The surface this binder covers is a patch of two helices and the edge of a strand on a bacterial plasmid stabilization protein. It offers greasy side chains to lean on, a few polar ones among them, and backbone groups available for hydrogen bonds. Every structure and effect described here comes from a computer prediction of the interface, not from measurement.

The target sequence: MKRVKFHPDAAAEMIAAAAAYYEAQQEGLGHRFLASVQDTINRVLLNPRIYPVVDIDVRRCLTKTFPFGILFRDKPRQVIVMAVMHLRRDPDYWKTR

The starting design, a helical minibinder of 85 residues: MKELIKIEKEIKKREKEFKKLLKKDLKDPKVRKQLHKVYYEAYEMHINATKIKMATKDKEERRVAKINLQQLKDLYSSVFEILRQ

Here is the predicted structure of the unmutated complex.
Amino acid sequence: MKRVKFHPDAAAEMIAAAAAYYEAQQEGLGHRFLASVQDTINRVLLNPRIYPVVDIDVRRCLTKTFPFGILFRDKPRQVIVMAVMHLRRDPDYWKTR
Amino acid sequence: MKELIKIEKEIKKREKEFKKLLKKDLKDPKVRKQLHKVYYEAYEMHINATKIKMATKDKEERRVAKINLQQLKDLYSSVFEILRQ
């Protein structure tokens, strides 16, 4: 299985969602969100190519229990997480990354 | 086993960096950016070490992987608690 790397802005928005939104709502919820993101990335690493392409060289896998999509690029030696995107957000905001 | 030894060295390096950052102004944007980097690198390593644990048939390698995973989870969770404040 390939290694995972995060674009810094994707890492930032993952942490911000967990901290500023979920953990602030309920103790432990931010940690559950972060675990859900990890499960989603593990699914991507098992078979990246089964997930739909949403832009040139970018695919999306949805988290199972939170309203987020993991946008990623599948490279020969690694998967790069480009966004940890709330599904109600502008789908194009990450494209400057 | 070689990859887990590398991961253990990388964990210790980032634990040392975290301890240094804790002595600084935790509200300083530059310090918070550095804490953020420690967080997501530990989170990445946790995902990658999980792959080793799941794939290995070696009992000792699995034991070492479990230790590394706990250390990584402790590290990124501790950094997260600082960042959410």
């Amino acid at each position: 299985m390939k290694r995972v790397k995060f674009h810094p802005d994707a890492a930032a928005e993952m942490i911000a969602a967990a901290a500023a939104y979920y953990e602030a709502q309920q103790e432990g919820l931010g940690h559950r969100f972060l675990a859900s993101v990890q499960d989603t990335i593990n699914r991507v690493l098992l078979n990246p190519r089964i997930y739909p392409v949403v832009d040139i060289d970018v695919r999306r896998c949805l988290t199972k229990t939170f309203p987020f999509g993991i946008l990623f690029r599948d490279k020969p030696r690694q998967v790069i997480v480009m966004a940890v995107m709330h599904l109600r957000r502008d789908p194009d905001y990450w494209k400057t990354r | 086993m070689k990859e887990l030894i590398k991961i253990e060295k990388e964990i210790k390096k980032r634990e040392k960096e975290f301890k240094k950052l804790l002595k600084k102004d935790l509200k300083d944007p530059k310090v918070r950016k550095q804490l953020h980097k420690v967080y997501y690198e530990a989170y990445e390593m946790h995902i990658n070490a999980t792959k080793i644990k799941m794939a290995t048939k070696d009992k000792e390698e699995r034991r070492v992987a479990k230790i590394n995973l706990q250390q990584l989870k402790d590290l990124y969770s501790s950094v997260f608690e600082i960042l959410r404040q």

The binder meets the target mainly through its second helix, with support from its third. Each mutant is made from the best design so far, the current lead, and compared with it.

What happens with Y to I at position 40? This tyrosine, on the binder's second helix, rests against the target's A11. The change is predicted to improve binding greatly, and the mutant becomes the current lead. Isoleucine keeps A11 and adds the target's F6, while the binder's Y76 gains a hydrogen bond to the target's Q38. A compact, nonpolar side chain probably fits this greasy spot better than a long ring with a polar tip.

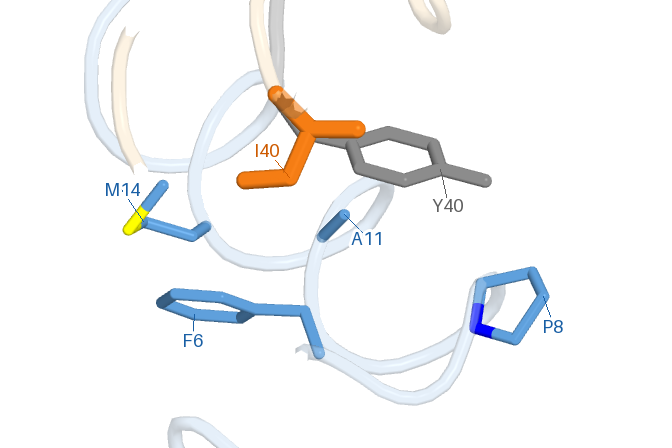
Y to I at position 40 beside the target's F6, P8, A11 and M14, with the old side chain gray, the new one orange and target residues blue. Throughout, dashed lines are the polar contacts of just the one model drawn; the text follows the consensus of the predictions, so the two can differ.

How about E to W at position 81 together with R to A at position 84? On the third helix, E81 hydrogen bonds to the target's H31 and sits near its like-charged E23, while R84 lies against the target's A19 and E23. The pair comes out far behind in the prediction. The tryptophan finds no lasting partner, and the alanine only grazes the arginine's old neighbors. Losing these contacts may outweigh any relief of charge repulsion, though the two changes cannot be separated.

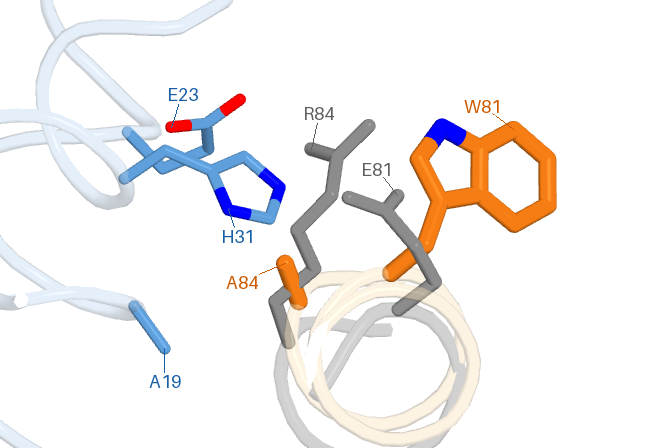
E to W at position 81 and R to A at position 84, near the target's A19, E23 and H31.

What does F to Q at position 80 do? This third-helix ring lies across the target's A18, A19, E23, H31 and L34. The mutant is predicted to bind much worse. Glutamine reaches only the two alanines, and the binder's E81 loses its hydrogen bond to the target's H31. A flexible polar side chain seems a poor substitute for a broad hydrophobic face.

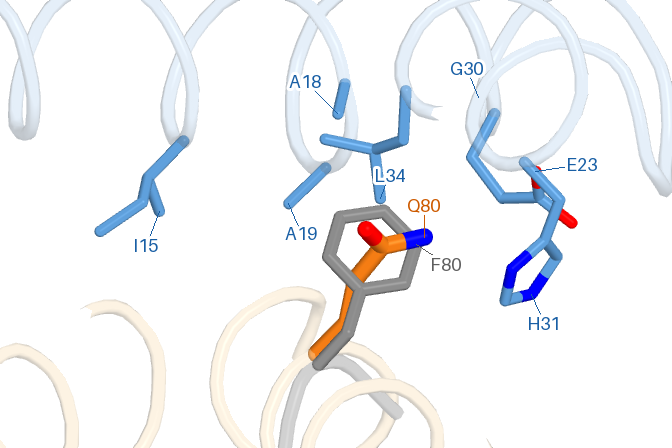
F to Q at position 80, with target residues including A18, A19, E23, H31 and L34.

And F to S at position 80? Here a small hydroxyl-bearing side chain replaces the same ring. The calculation strongly disfavors it. Serine makes no stable contact with the target, and the binder's Y43, H46 and Y76 each lose a contact with the target's Q38. The ring may both cover its own patch and help seat the rest of the binder.

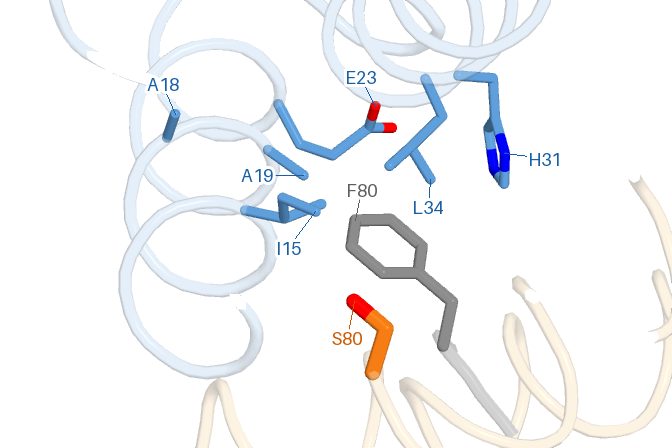
F to S at position 80, facing the target's I15, A18, A19, E23, H31 and L34.

What follows from Y to V at position 43? From the second helix, this tyrosine nestles among the target's F6, M14, L34 and Q38, and hydrogen bonds to the backbone of the last two. The change is predicted to weaken binding. Valine touches only F6 and Q38, and both hydrogen bonds disappear. It is probably too short for the site, and it has no hydroxyl to offer.

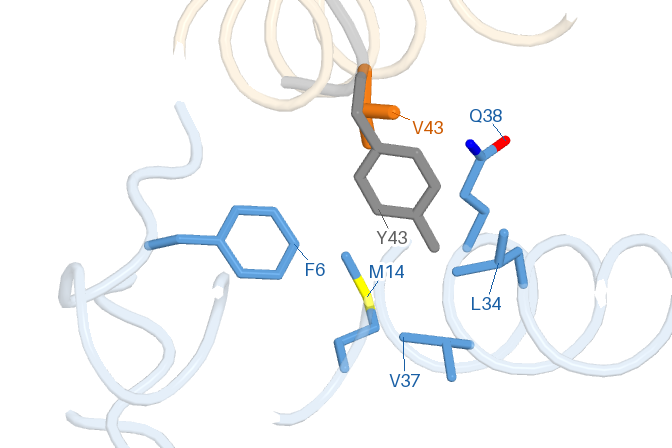
Y to V at position 43 among the target's F6, M14, L34, V37 and Q38.

How does E to R at position 15 fare? The glutamate sits on the binder's first helix, without a regular partner on the target. Predicted binding is essentially unchanged, and the current lead stays. Arginine finds no partner either, so the charge reversal is probably too far from the interface to matter.

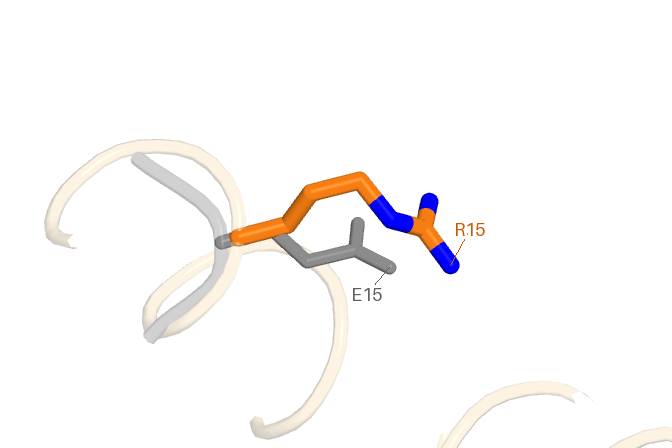
E to R at position 15, with no target residue near enough to show.

What about H to F at position 36? This second-helix histidine leans on the target's I15. The mutant comes out behind in the prediction. Phenylalanine keeps I15 and adds the target's A11 and A12, so the contacts do not explain the result. Touching more residues need not make a better interface.

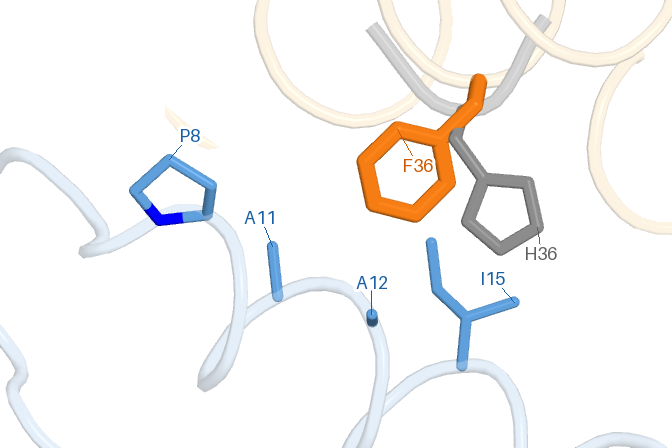
H to F at position 36 beside the target's P8, A11, A12 and I15.

Where does Y to L at position 43 land? The tyrosine it replaces combines hydrophobic packing with hydrogen bonds to the target's backbone. The change is predicted to impair binding severely. Leucine retains the target's F6, M14 and Q38 but loses L34 and both bonds, suggesting that greasy bulk alone is insufficient. Why it suffers more than the smaller valine is unclear from the contacts.

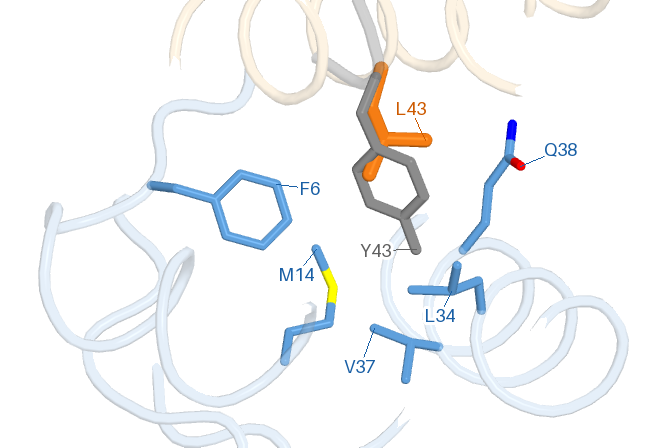
Y to L at position 43, surrounded by the target's F6, M14, L34, V37 and Q38.

What is the effect of H to I at position 46? This second-helix histidine both presses against and hydrogen bonds to the target's Q38. The mutant is predicted to bind far worse. Isoleucine hardly reaches Q38, and the binder's H36 and Y39 both lose the target's I15. Removing a polar partner for the glutamine may let the helix shift.

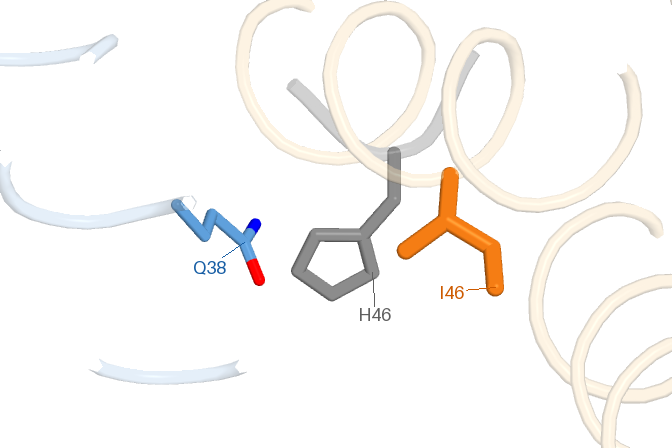
H to I at position 46 next to the target's Q38.

What if Y to S at position 43 comes with K to F at position 51? The tyrosine occupies its site between the target's F6 and L34, while the lysine, farther along the second helix, touches the target's M1 and K2 and bonds to the M1 backbone. The calculation heavily disfavors the pair. No reliable placement of the binder emerges, so new contacts cannot be described. Both changes remove groups that bonded to the target's backbone, which may contribute.

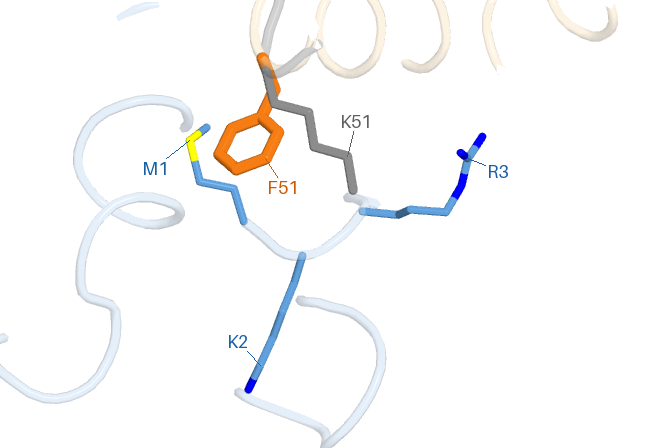
K to F at position 51, overlaid on the current lead's pose near the target's M1, K2 and R3.

How do I to L at position 40 and Y to M at position 43 do together? The isoleucine contacts the target's F6 and A11, and the tyrosine its F6, M14, L34 and Q38. This mutant falls far behind in the prediction. Leucine keeps both of isoleucine's partners, whereas methionine holds only M14 and Q38, without hydrogen bonds. The single changes at position 43 make the missing tyrosine the likelier cause, although leucine is not tested alone.

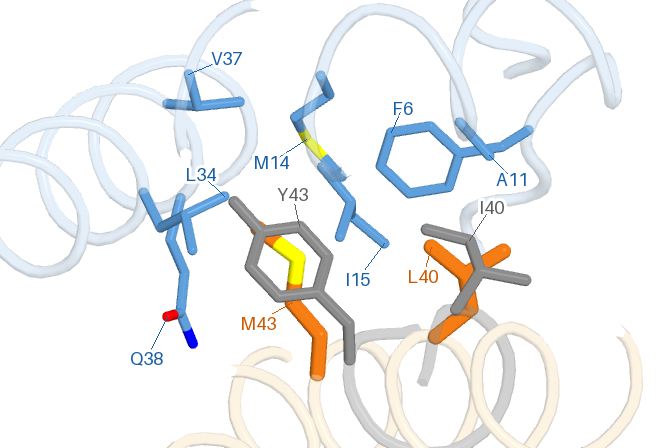
I to L at position 40 and Y to M at position 43, with target residues including F6, A11, M14, L34 and Q38.

What comes of Y to L at position 76 plus L to E at position 83? On the third helix, the tyrosine hydrogen bonds to the target's Q38, and the leucine just brushes its I15. The prediction is about level, and neither change is kept. The binder's L76 has no lasting contact, while its E83 settles against I15. Either the tyrosine's bond is dispensable or the two changes offset each other.

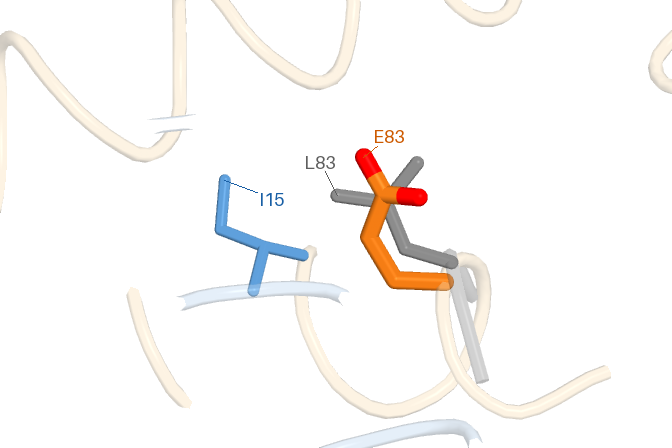
L to E at position 83 beside the target's I15.

And I to T at position 40 with E to I at position 81? The old isoleucine lies against the target's F6 and A11, and the glutamate bonds to its H31. Together they are predicted to weaken binding sharply. Threonine keeps F6 but trades A11 for the target's A12, and the new isoleucine makes no steady contact. The binder's R84 gains a salt bridge to the target's E23, apparently too little to compensate. The cost could come from polarity in a greasy spot, the lost H31 bond, or both.

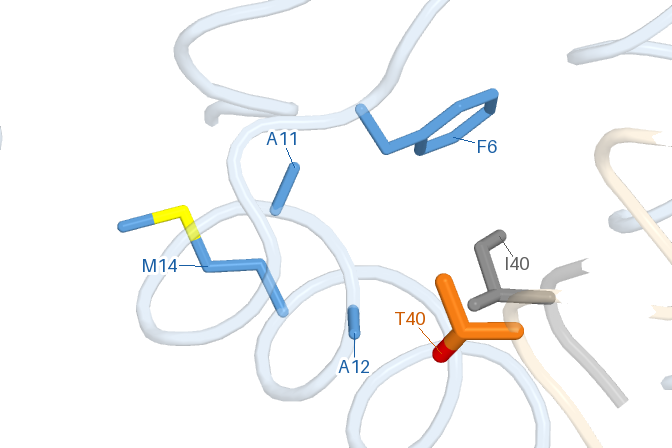
I to T at position 40 near the target's F6, A11, A12 and M14.

What does K to Q at position 51 bring? The lysine lies along the target's M1 and K2, with a hydrogen bond to the M1 backbone. The change is predicted to strengthen binding and joins I40 in the current lead. Glutamine still touches M1, but also meets the target's L45 and hydrogen bonds to its N42, which the binder's T50 now contacts too. A bond to a helix may be a steadier anchor than one to the chain's end.

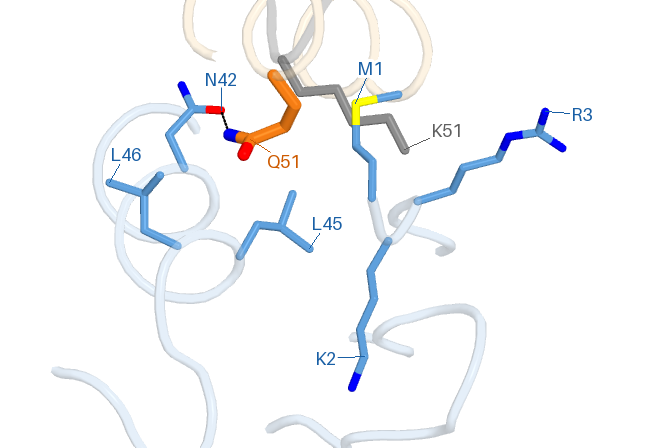
K to Q at position 51 among the target's M1, K2, R3, N42, L45 and L46.

How does the interface respond to I to V at position 47? This second-helix isoleucine sits against the target's V4, Q38 and I41. The calculation finds little difference, so the current lead is unchanged. Valine keeps all three partners, which probably explains why losing one carbon is tolerated.

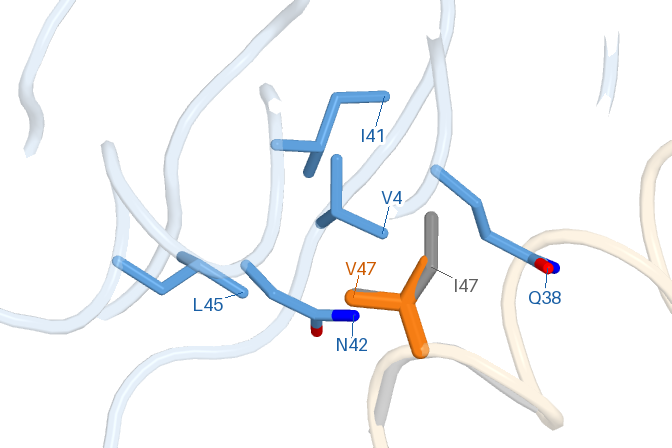
I to V at position 47, facing the target's V4, Q38, I41, N42 and L45.

What about E to Q at position 44 alongside Q to K at position 51? The glutamate lies along the target's V4, K5 and F6, forming a salt bridge with K5 and a hydrogen bond to the F6 backbone. The glutamine touches the target's M1 and L45 and bonds to its N42. The mutant is predicted to bind much worse. The binder's Q44 keeps the backbone bond but lacks the charge for a salt bridge, and its K51 exchanges N42 for the backbone of the target's K2. Restoring lysine undoes a favored change, and the lost salt bridge plausibly adds to the cost.

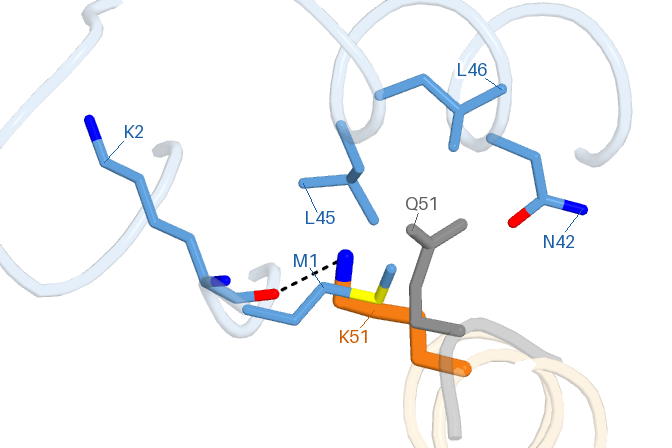
Q to K at position 51 near the target's M1, K2, N42, L45 and L46.

What happens with H to Y at position 36? The histidine's one partner is the target's I15. The change is disfavored by the calculation. Tyrosine touches the same residue, so the contacts offer no explanation. Since phenylalanine also trails, the site may prefer a smaller ring.

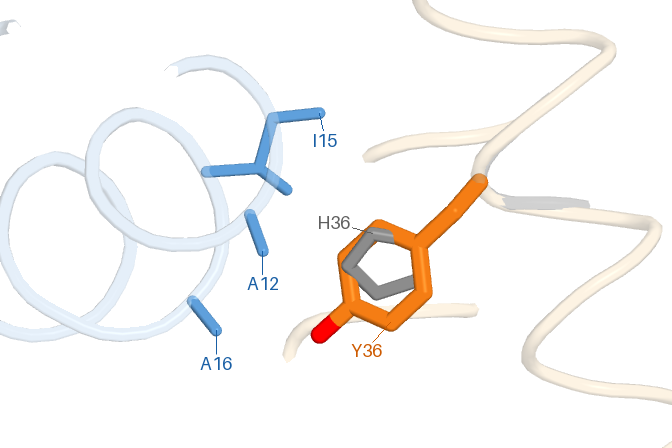
H to Y at position 36 beside the target's A12, I15 and A16.

How does Y to F at position 39 combine with I to M at position 47? On the second helix, the tyrosine rests on the target's I15 and L34, and the isoleucine on its V4, Q38 and I41. The pair comes out ahead in the prediction, and both changes enter the current lead. Phenylalanine keeps the tyrosine's partners, while methionine keeps the isoleucine's and adds the target's F6 and N42. The longer, flexible chain may fill the space between strand and helix more fully, but neither change is tested alone.

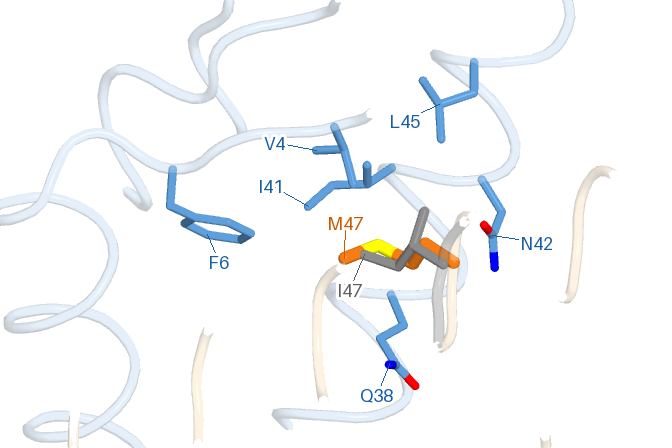
I to M at position 47 among the target's V4, F6, Q38, I41, N42 and L45.

What does Y to S at position 43 do on its own? In the current lead, the tyrosine still contacts the target's F6, M14, L34 and Q38, with hydrogen bonds to the last two. The change is predicted to impair binding greatly. Serine only skims Q38, and the binder's Q51 loses its bond to the target's N42. A hydroxyl seems of little use here without the ring that fills the site and carries it to the backbone.

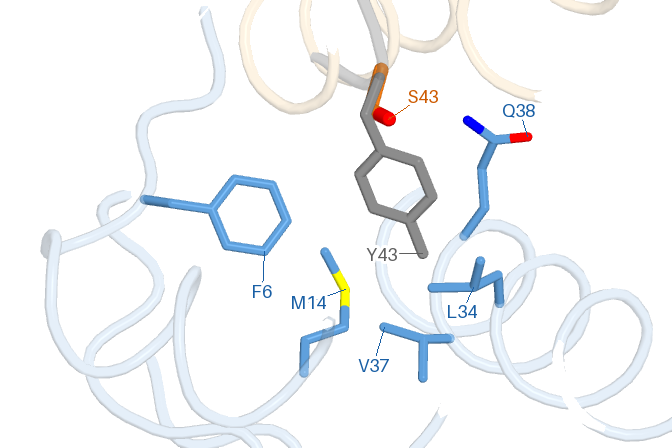
Y to S at position 43, with the target's F6, M14, L34, V37 and Q38.

The best design overall carries Y to F at position 39, Y to I at position 40, I to M at position 47 and K to Q at position 51. It is predicted to bind far better than the start, and its interface is modelled with confidence.

Its sequence: MKELIKIEKEIKKREKEFKKLLKKDLKDPKVRKQLHKVFIEAYEMHMNATQIKMATKDKEERRVAKINLQQLKDLYSSVFEILRQ

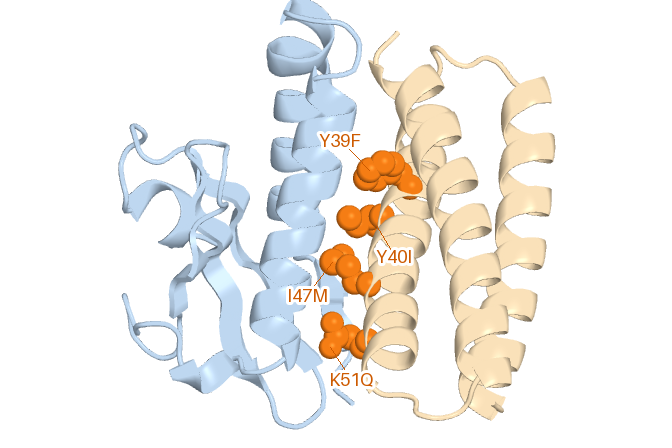
The whole final complex, with the target pale blue, the binder pale orange and side chains that differ from the start as orange spheres.

For this target, the predictions favor a binder built around two aromatic residues. Tyrosine at position 43 fills the site between the target's F6, M14 and L34 while bonding to its backbone, and every mutant lacking it falls behind. Phenylalanine at position 80 covers the patch around the target's A18, A19 and L34. Around these, the calculation prefers a compact hydrophobic isoleucine at position 40, and a flexible methionine at position 47 paired with phenylalanine at position 39.

The favored polar residues each have a specific partner: histidine at position 46 for the target's Q38, and glutamine at position 51 for its N42. Glutamates at positions 44 and 81, facing the target's K5 and H31, and arginine at position 84 also look worth keeping, though that evidence comes only from paired changes. The predictions argue against aliphatic or small side chains at position 43, smaller polar ones at position 80, isoleucine at position 46, and larger rings at position 36.